Nanobody edits against a clostridial RQC P-site tRNA stabilizing factor

The target is the RQC P-site tRNA stabilizing factor from Clostridia, or possibly one domain of it. The site is a patch of strands and the loops adjoining them.

Target sequence: MRLDKFLKVSRIIKRRSVANELCDGGRVAVNGRTAKASYKVEVGDNIVVTIGDRVDSFEVLSTVERPGKEAAALMFKKV

Starting nanobody: EVQLVESGGGLVQAGGSLRLSCVASGIDVETAFIAWYRQPPGNERDWVATIYREKTYYADSVKGRFTVSRDNAKNTLYLQMNSLEPEDTATYYCWDQKHQIWGQGTLVTVSS

This is the structural model for those sequences.
């Protein structure tokens, strides 16, 4: 699953275009390295997202393609 | 004013060791996402290592040879480089994700 798609379907980022822009802007890192929107997310990846002054980090738990709202919240744990 | 200042670069023989420092101002290294990059002569900047809170990450080319650490009291990051190779020759930078800023860089030259 692409990184921009993961951020959107997990509901970490509401809109895919915003997720894509954050990746292009160096605001998303995977396992310590900034990642492009096309990065293939794997279970166990650590994702850090920076928006303004807020820095949030997540561990990827699943990459289900079409999660419902409840399943989307289970795709990651906030760390 | 936010600032990153690298130091500790120099000339070292292959197989040698060197420790780089990155002194941060206006950025708390304890909570910041700060990475080391390097730019070999005539090449693009390559990611080297990152420290964020309790986690450290390394590029495959430096795993087992380089160690990133921090001293919160001095608000400083370190890059300990062991078993240096001529291919490690580069200008080394630290980078802060939040402010999107780079330091000035410190040159490391590894001679055979």
């Amino acid at each position: 699953m692409r990184l921009d798609k993961f951020l959107k379907v997990s509901r970490i980022i509401k809109r895919r275009s915003v997720a894509n822009e954050l990746c292009d802007g160096g605001r998303v890192a995977v396992n310590g390295r900034t990642a492009k929107a096309s990065y293939k997310v794997e279970v166990g990846d650590n994702i850090v997202v920076t928006i303004g002054d807020r820095v949030d980090s997540f561990e990827v738990l699943s990459t289900v393609e079409r999660p419902g709202k409840e399943a989307a919240a289970l795709m990651f744990k906030k760390v | 004013e936010v600032q990153l200042v690298e130091s500790g670069g120099g000339l070292v023989q292959a197989g040698g060791s060197l420790r780089l420092s990155c002194v941060a101002s206006g950025i708390d290294v304890e909570t910041a996402f700060i990475a080391w990059y390097r730019q070999p002569p005539g090449n693009e900047r390559d990611w080297v290592a990152t420290i964020y809170r309790e986690k450290t990450y390394y590029a495959d080319s430096v795993k087992g040879r380089f160690t990133v650490s921090r001293d919160n009291a001095k608000n400083t990051l370190y890059l300990q480089m062991n078993s240096l190779e001529p291919e490690d020759t580069a200008t080394y930078y630290c980078w802060d994700q939040k402010h999107q800023i780079w330091g000035q860089g410190t040159l490391v030259t590894v001679s055979s």

Residues are numbered sequentially along each chain, not by an antibody scheme. On the target, the strands present Val28, Ala29, Asn46, Val48, Thr50, Val55 and Ser57, while the loops contribute Gly26, Arg27, Asn31 to Thr34, Gly52 and Asp53. Every edit is made in the nanobody, on the running best, which at first is the starting design. All structures and binding changes described here are computational predictions, and none has been observed in an experiment.

1. What follows from Tyr52Arg with Lys98Glu? In CDR2, Tyr52 lies against target Val48 and Val55. In CDR3, Lys98 forms a salt bridge with target Asp53, touches target Thr50 and hydrogen-bonds through its backbone to target Arg27. The pair is predicted to be severely damaging, and the starting design stays. No reliable bound structure emerges. Glutamate would face a like charge at target Asp53, and arginine would bring a charge to the valines, so either could be responsible.

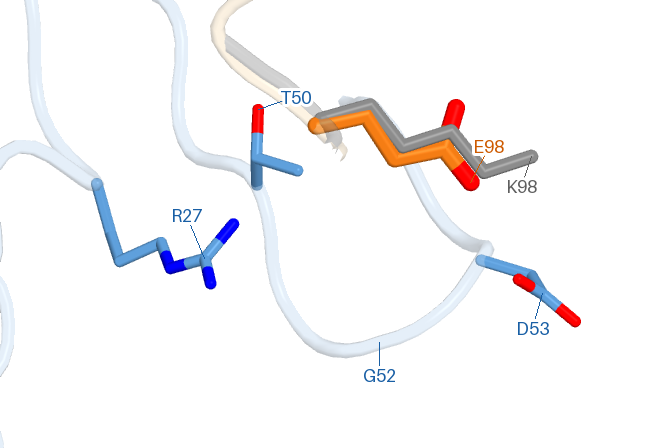
Lys98Glu, overlaid on the earlier pose, near target Arg27, Thr50 and Asp53, with the old side chain gray, the new one orange and target residues blue. Each close-up shows one of several predicted models, with close polar atoms joined by dashes; the text counts only contacts that most of the models share.

2. How does the design respond to Phe33Pro and Lys55Gln? Phe33 in CDR1 rests on target Ala29, Gly32 and Val48, and Lys55 in CDR2 hydrogen-bonds to target Asn46. The variant ranks higher and becomes the running best. Pro33 sits on target Val48 and Val55, while Gln55 has no lasting partner. Nanobody Gln97 trades its hydrogen bond to the target's Gly26 backbone for bonds to the backbone of Arg27 and Val48. A compact proline may let CDR3 settle differently, though the two edits cannot be credited separately.

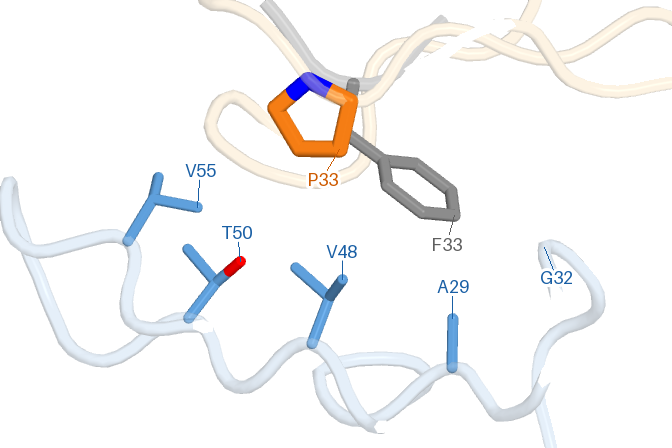
Phe33Pro beside target Ala29, Gly32, Val48 and Val55.

3. What is the effect of Ala35Ser with Thr50Glu? Ala35 in CDR1 only grazes target Gly32, whereas nanobody Thr50 in CDR2 sits against that glycine and hydrogen-bonds to its backbone. This step ranks far lower and is dropped. The model finds no convincing placement for the nanobody. Glutamate is the likelier cause, since it is long and charged and cannot donate a hydrogen bond as the threonine hydroxyl can.

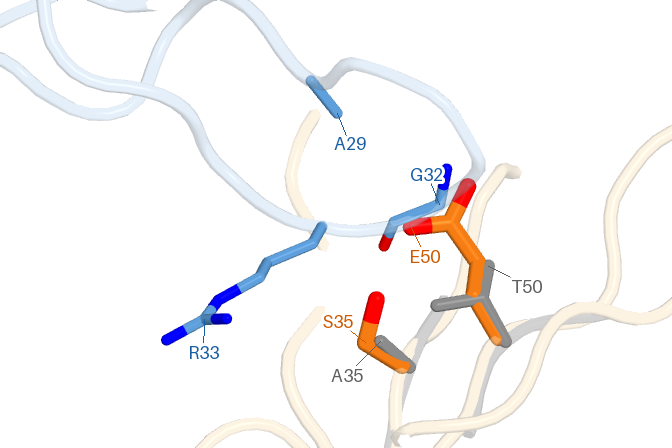
Thr50Glu and Ala35Ser, overlaid on the earlier pose, near target Ala29, Gly32 and Arg33.

4. Where do Pro33Leu and Lys98Asn lead? Pro33 touches target Val48 and Val55, and Lys98 now contacts target Arg27, Thr50, Asp53 and Val55. The edits are predicted to be tolerated, with about the same rank, so the running best is unchanged. Leu33 keeps target Val48, and Asn98 keeps target Arg27 and Thr50. Nanobody Tyr52 and Trp95 gain contacts, while Tyr37, Trp47 and Gln97 lose hydrogen bonds. Gains and losses may cancel, and a positive charge at position 98 appears dispensable.

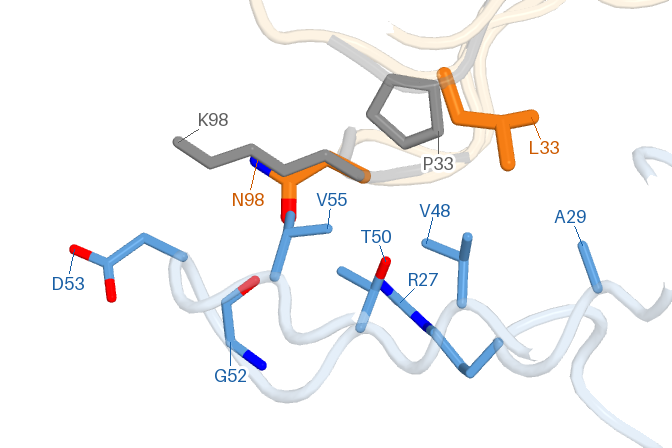
Lys98Asn and Pro33Leu among target Arg27, Val48, Thr50, Asp53 and Val55.

5. What happens with Pro33Phe and Gln97Pro? Pro33 lies on the target's two valines, and Gln97 in CDR3 hydrogen-bonds to target Thr50 and to the backbone of target Arg27 and Val48. The variant ranks far lower and is discarded. Its binding mode is unresolved. Phe33 was compatible with binding in the starting model, so suspicion falls on Pro97, which lacks glutamine's reach and constrains the loop.

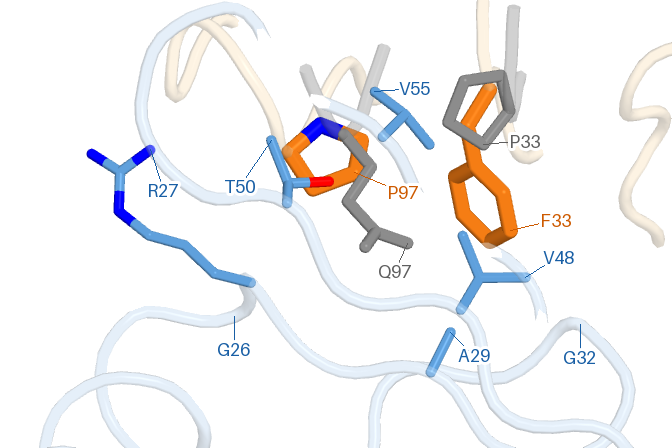
Gln97Pro and Pro33Phe near target Arg27, Ala29, Val48, Thr50 and Val55.

6. How do Tyr57Leu and Trp95Glu fare? Tyr57 in CDR2 covers target Asn31 and Gly32, and Trp95 in CDR3 lightly brushes target Gly26 and Thr34. Together they are predicted to be highly damaging, and neither is kept. No trustworthy complex is obtained. Both remove an aromatic ring, and even a tryptophan with little target contact may support the nanobody's own loops.

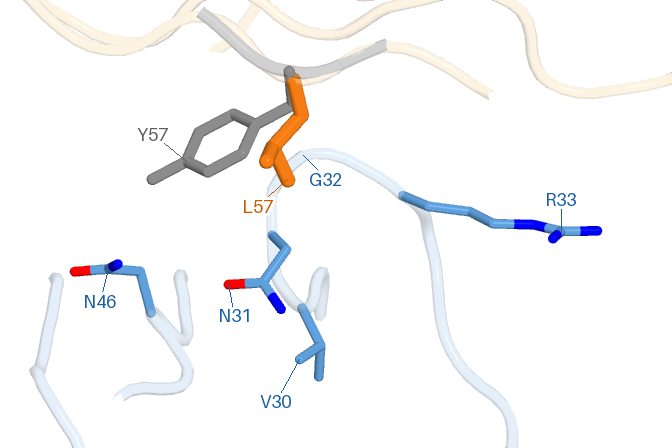
Tyr57Leu, overlaid on the earlier pose, near target Asn31, Gly32 and Asn46.

7. What comes of Thr50Arg with Tyr57Leu? Nanobody Thr50 bonds to the backbone of target Gly32, and Tyr57 rests on the same turn. The design ranks far below the running best, which stays. It cannot be placed on the target with confidence. Arginine is probably too large for so close an approach, but Leu57 is shared with step 6 and could contribute to both results.

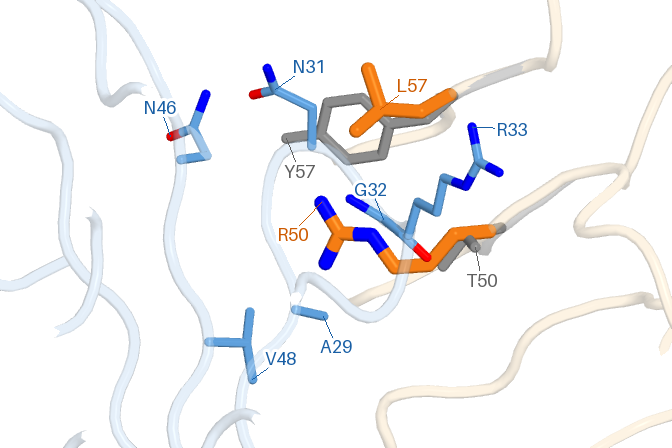
Thr50Arg and Tyr57Leu, overlaid on the earlier pose, around target Asn31, Gly32 and Arg33.

8. What do Tyr57Phe and Lys98Gln do? Tyr57 contacts target Asn31 and Gly32, while Lys98 touches target Thr50 and Val55 and hydrogen-bonds to target Arg27 and the Asp53 backbone. The pair is predicted to be advantageous and enters the running best. Phe57 keeps the tyrosine's contacts and adds target Asn46, suggesting that the hydroxyl is unnecessary. Gln98 retains target Arg27, Thr50 and Val55 and now bonds to the target's Gly52 backbone. A neutral amide may suit that loop, although either edit could supply the gain.

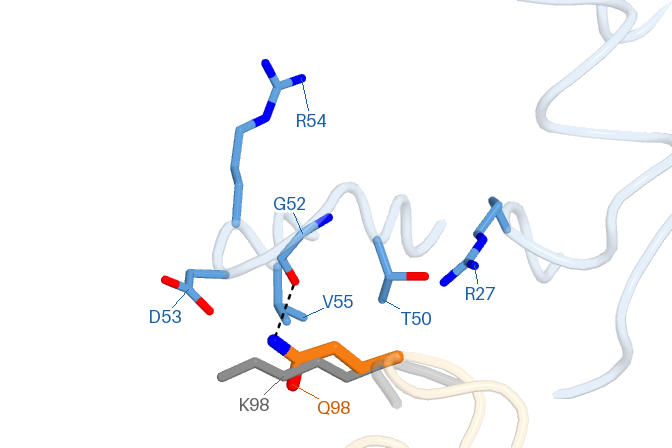
Lys98Gln beside target Arg27, Thr50, Gly52, Asp53 and Val55.

9. What results from Phe57Leu and Gln97Leu? Phe57 spans target Asn31, Gly32 and Asn46, and Gln97 bonds to target Thr50 and the backbone of target Arg27 and Val48. This variant ranks much lower and is set aside. No dependable pose is found. Leucine at 97 cannot make those hydrogen bonds, but all the variants carrying Leu57 share this outcome, which points to the missing flat ring as a possible common cause.

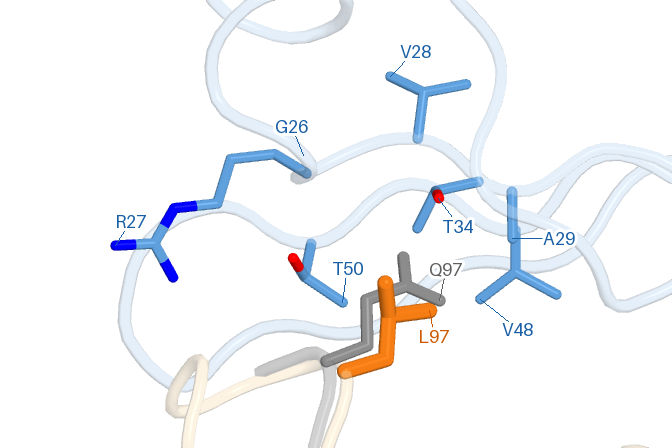
Gln97Leu near target Arg27, Val28, Ala29, Val48 and Thr50.

10. How does the interface take Pro33Glu with Gln97Tyr? Pro33 meets target Val48 and Val55, close to where Gln97 bonds to the target's strands. The prediction is that the pair is severely damaging, so it is not carried forward. The bound arrangement is uncertain. A carboxylate beside valines would be costly to bury, and tyrosine may crowd the space that glutamine occupies.

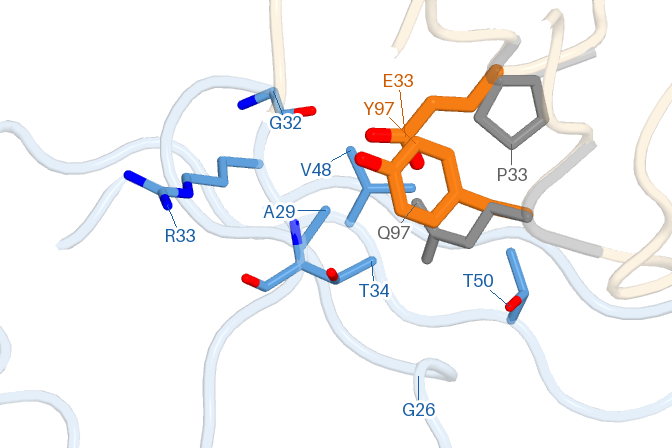
Gln97Tyr and Pro33Glu, overlaid on the earlier pose, near target Ala29, Val48 and Thr50.

11. Where do Phe57Gln and Gln100Tyr leave the design? Phe57 lies over the target's Asn31 and Gly32 turn, and Gln100 in CDR3 rests on target Arg27 and bonds to the target's Gly26 backbone. It ranks far lower, leaving the running best in place. The model settles on no credible complex. Losing the ring at 57 again is one explanation, and replacing the amide at 100 with a bulky ring is another.

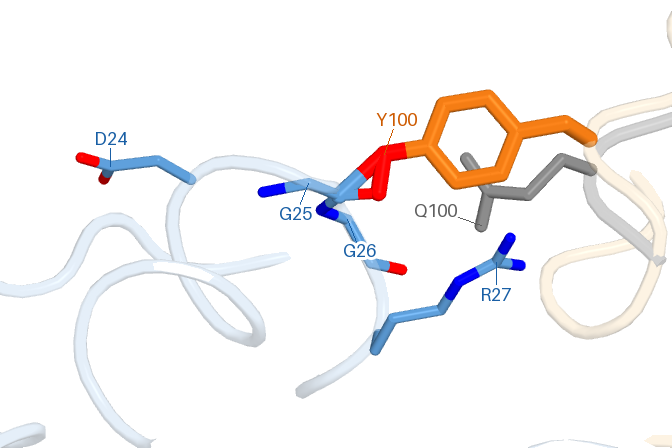
Gln100Tyr beside target Gly25, Gly26 and Arg27.

12. What is the outcome of Pro33His with Gln100Asp? Pro33 contacts target Val48 and Val55, and Gln100 contacts target Gly26 and Arg27. The variant ranks lower and is not retained. His33 touches only target Val48. Asp100 loses the bond to target Gly26 and scarcely reaches target Arg27 despite their opposite charges, while nanobody Gln97 loses its bond to target Val48. Aspartate is shorter than glutamine and has no side-chain donor, which may explain part of the decline.

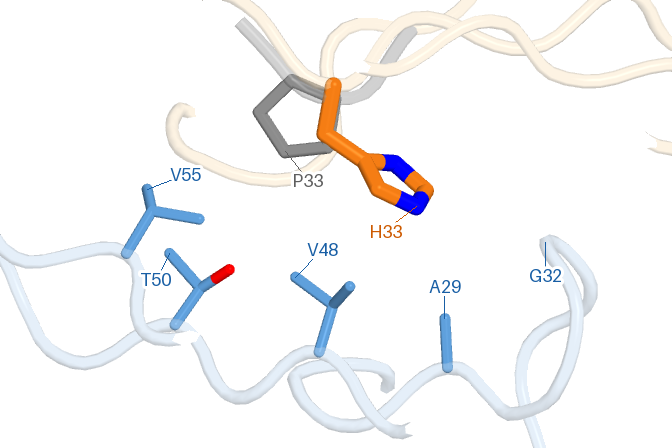
Pro33His near target Ala29, Val48 and Val55.

13. What follows from Thr50Ile and Tyr52Asn? Nanobody Thr50 hydrogen-bonds to target Gly32, and Tyr52 covers target Val48 and Val55. These edits are predicted to be strongly damaging and are dropped. They yield no reliable docked structure. Isoleucine adds bulk and removes the hydroxyl, while asparagine offers the valines little nonpolar surface, so both are plausible causes.

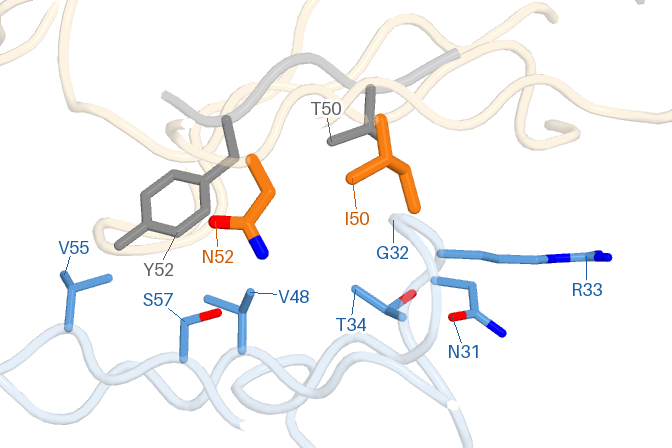
Tyr52Asn and Thr50Ile, overlaid on the earlier pose, near target Gly32, Val48 and Val55.

14. How do Gln97Phe and Gln98Arg compare with the running best? Gln97 bonds to target Arg27, Val48 and Thr50, and Gln98 bonds to target Arg27 and Gly52. The new design ranks lower and is not adopted. Yet Phe97 spreads over target Gly26 to Ala29, Thr34, Val48 and Thr50, and Arg98 forms a salt bridge with target Asp53. The glutamines' side-chain hydrogen bonds disappear, as does the bond from nanobody Tyr37 to target Thr34. Those losses may outweigh the broader contact.

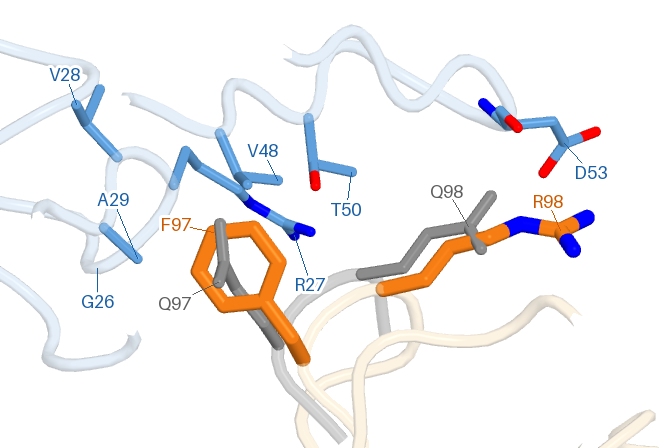
Gln97Phe and Gln98Arg among target Arg27, Ala29, Val48, Thr50 and Asp53.

15. What does Thr50Ser do on its own? Nanobody Thr50 sits against target Gly32 and bonds to its backbone. The edit is predicted to be advantageous and joins the running best. Serine preserves both interactions. Elsewhere, nanobody Gln55 gains a hydrogen bond to target Ser57, and nanobody Gln97 loses its bond to target Thr50. Removing a methyl group while keeping the hydroxyl probably eases a tight fit, consistent with the much lower ranks of variants carrying glutamate, arginine or isoleucine here.

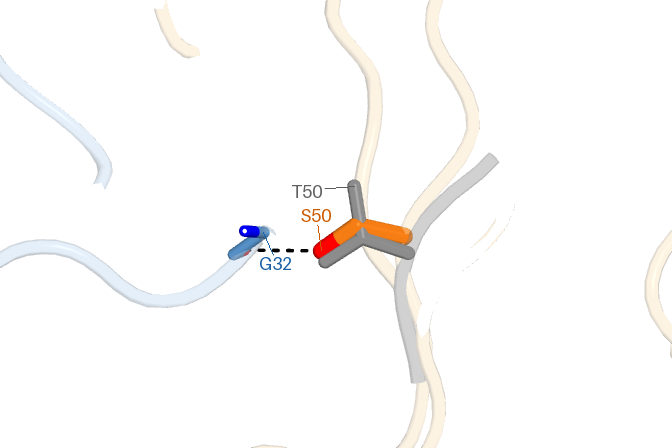
Thr50Ser beside target Gly32.

16. What happens with Thr56Leu and Gln97Met? Thr56 in CDR2 has no persistent target contact, while Gln97 touches target Thr50 and bonds to the backbone of target Arg27 and Val48. The variant ranks higher and becomes the running best. Met97 gives up those hydrogen bonds and lies along target Arg27, Val28, Ala29 and Thr50. Its flexible, unbranched chain may fit this surface better than a ring or a branched chain. Leu56 also stays clear of the target, so contacts explain no role for it, but an indirect contribution remains possible.

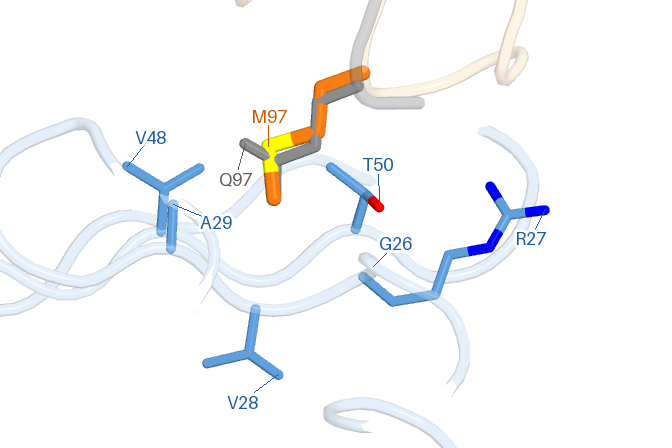
Gln97Met among target Arg27, Val28, Ala29, Val48 and Thr50.

The design from step 16 is the overall best. It ranks far higher than the start, has a confidently predicted interface, and carries Phe33Pro, Thr50Ser, Lys55Gln, Thr56Leu, Tyr57Phe, Gln97Met and Lys98Gln.

Final nanobody: EVQLVESGGGLVQAGGSLRLSCVASGIDVETAPIAWYRQPPGNERDWVASIYREQLFYADSVKGRFTVSRDNAKNTLYLQMNSLEPEDTATYYCWDMQHQIWGQGTLVTVSS

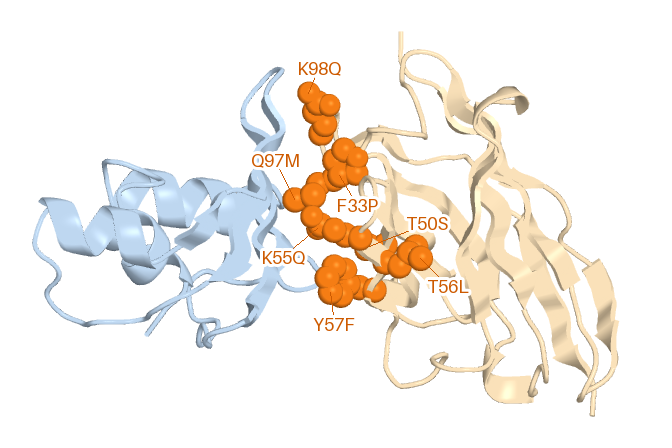
The whole final complex, with the target pale blue, the nanobody pale orange and side chains that differ from the start as orange spheres.

The predictions favor a binder that fits closely around the target's Gly32 turn, using Trp47, a small hydroxyl side chain at position 50 and an aromatic ring at 57. Serine at 50 is the only gain traced to a single edit, so the other preferences are less certain. Over target Val48 and Val55, the favored arrangement is Tyr52 with a compact nonpolar residue such as proline at 33. Nanobody Gln55 bonds to target Asn46 and Ser57, and Trp95 rests on target Thr34.

In CDR3, the predictions favor a long, unbranched, uncharged side chain at 97, with methionine in the best design. Glutamines at 98 and 100 reach the backbone of the target's Gly52 and Gly26 loops, and a salt bridge to target Asp53 appears unnecessary. The changes to avoid, judging from paired edits, are larger residues at 50, loss of the rings at 52, 57 or 95, charges facing the target's valines, proline or rings at 97, and acidic residues at 98 or 100.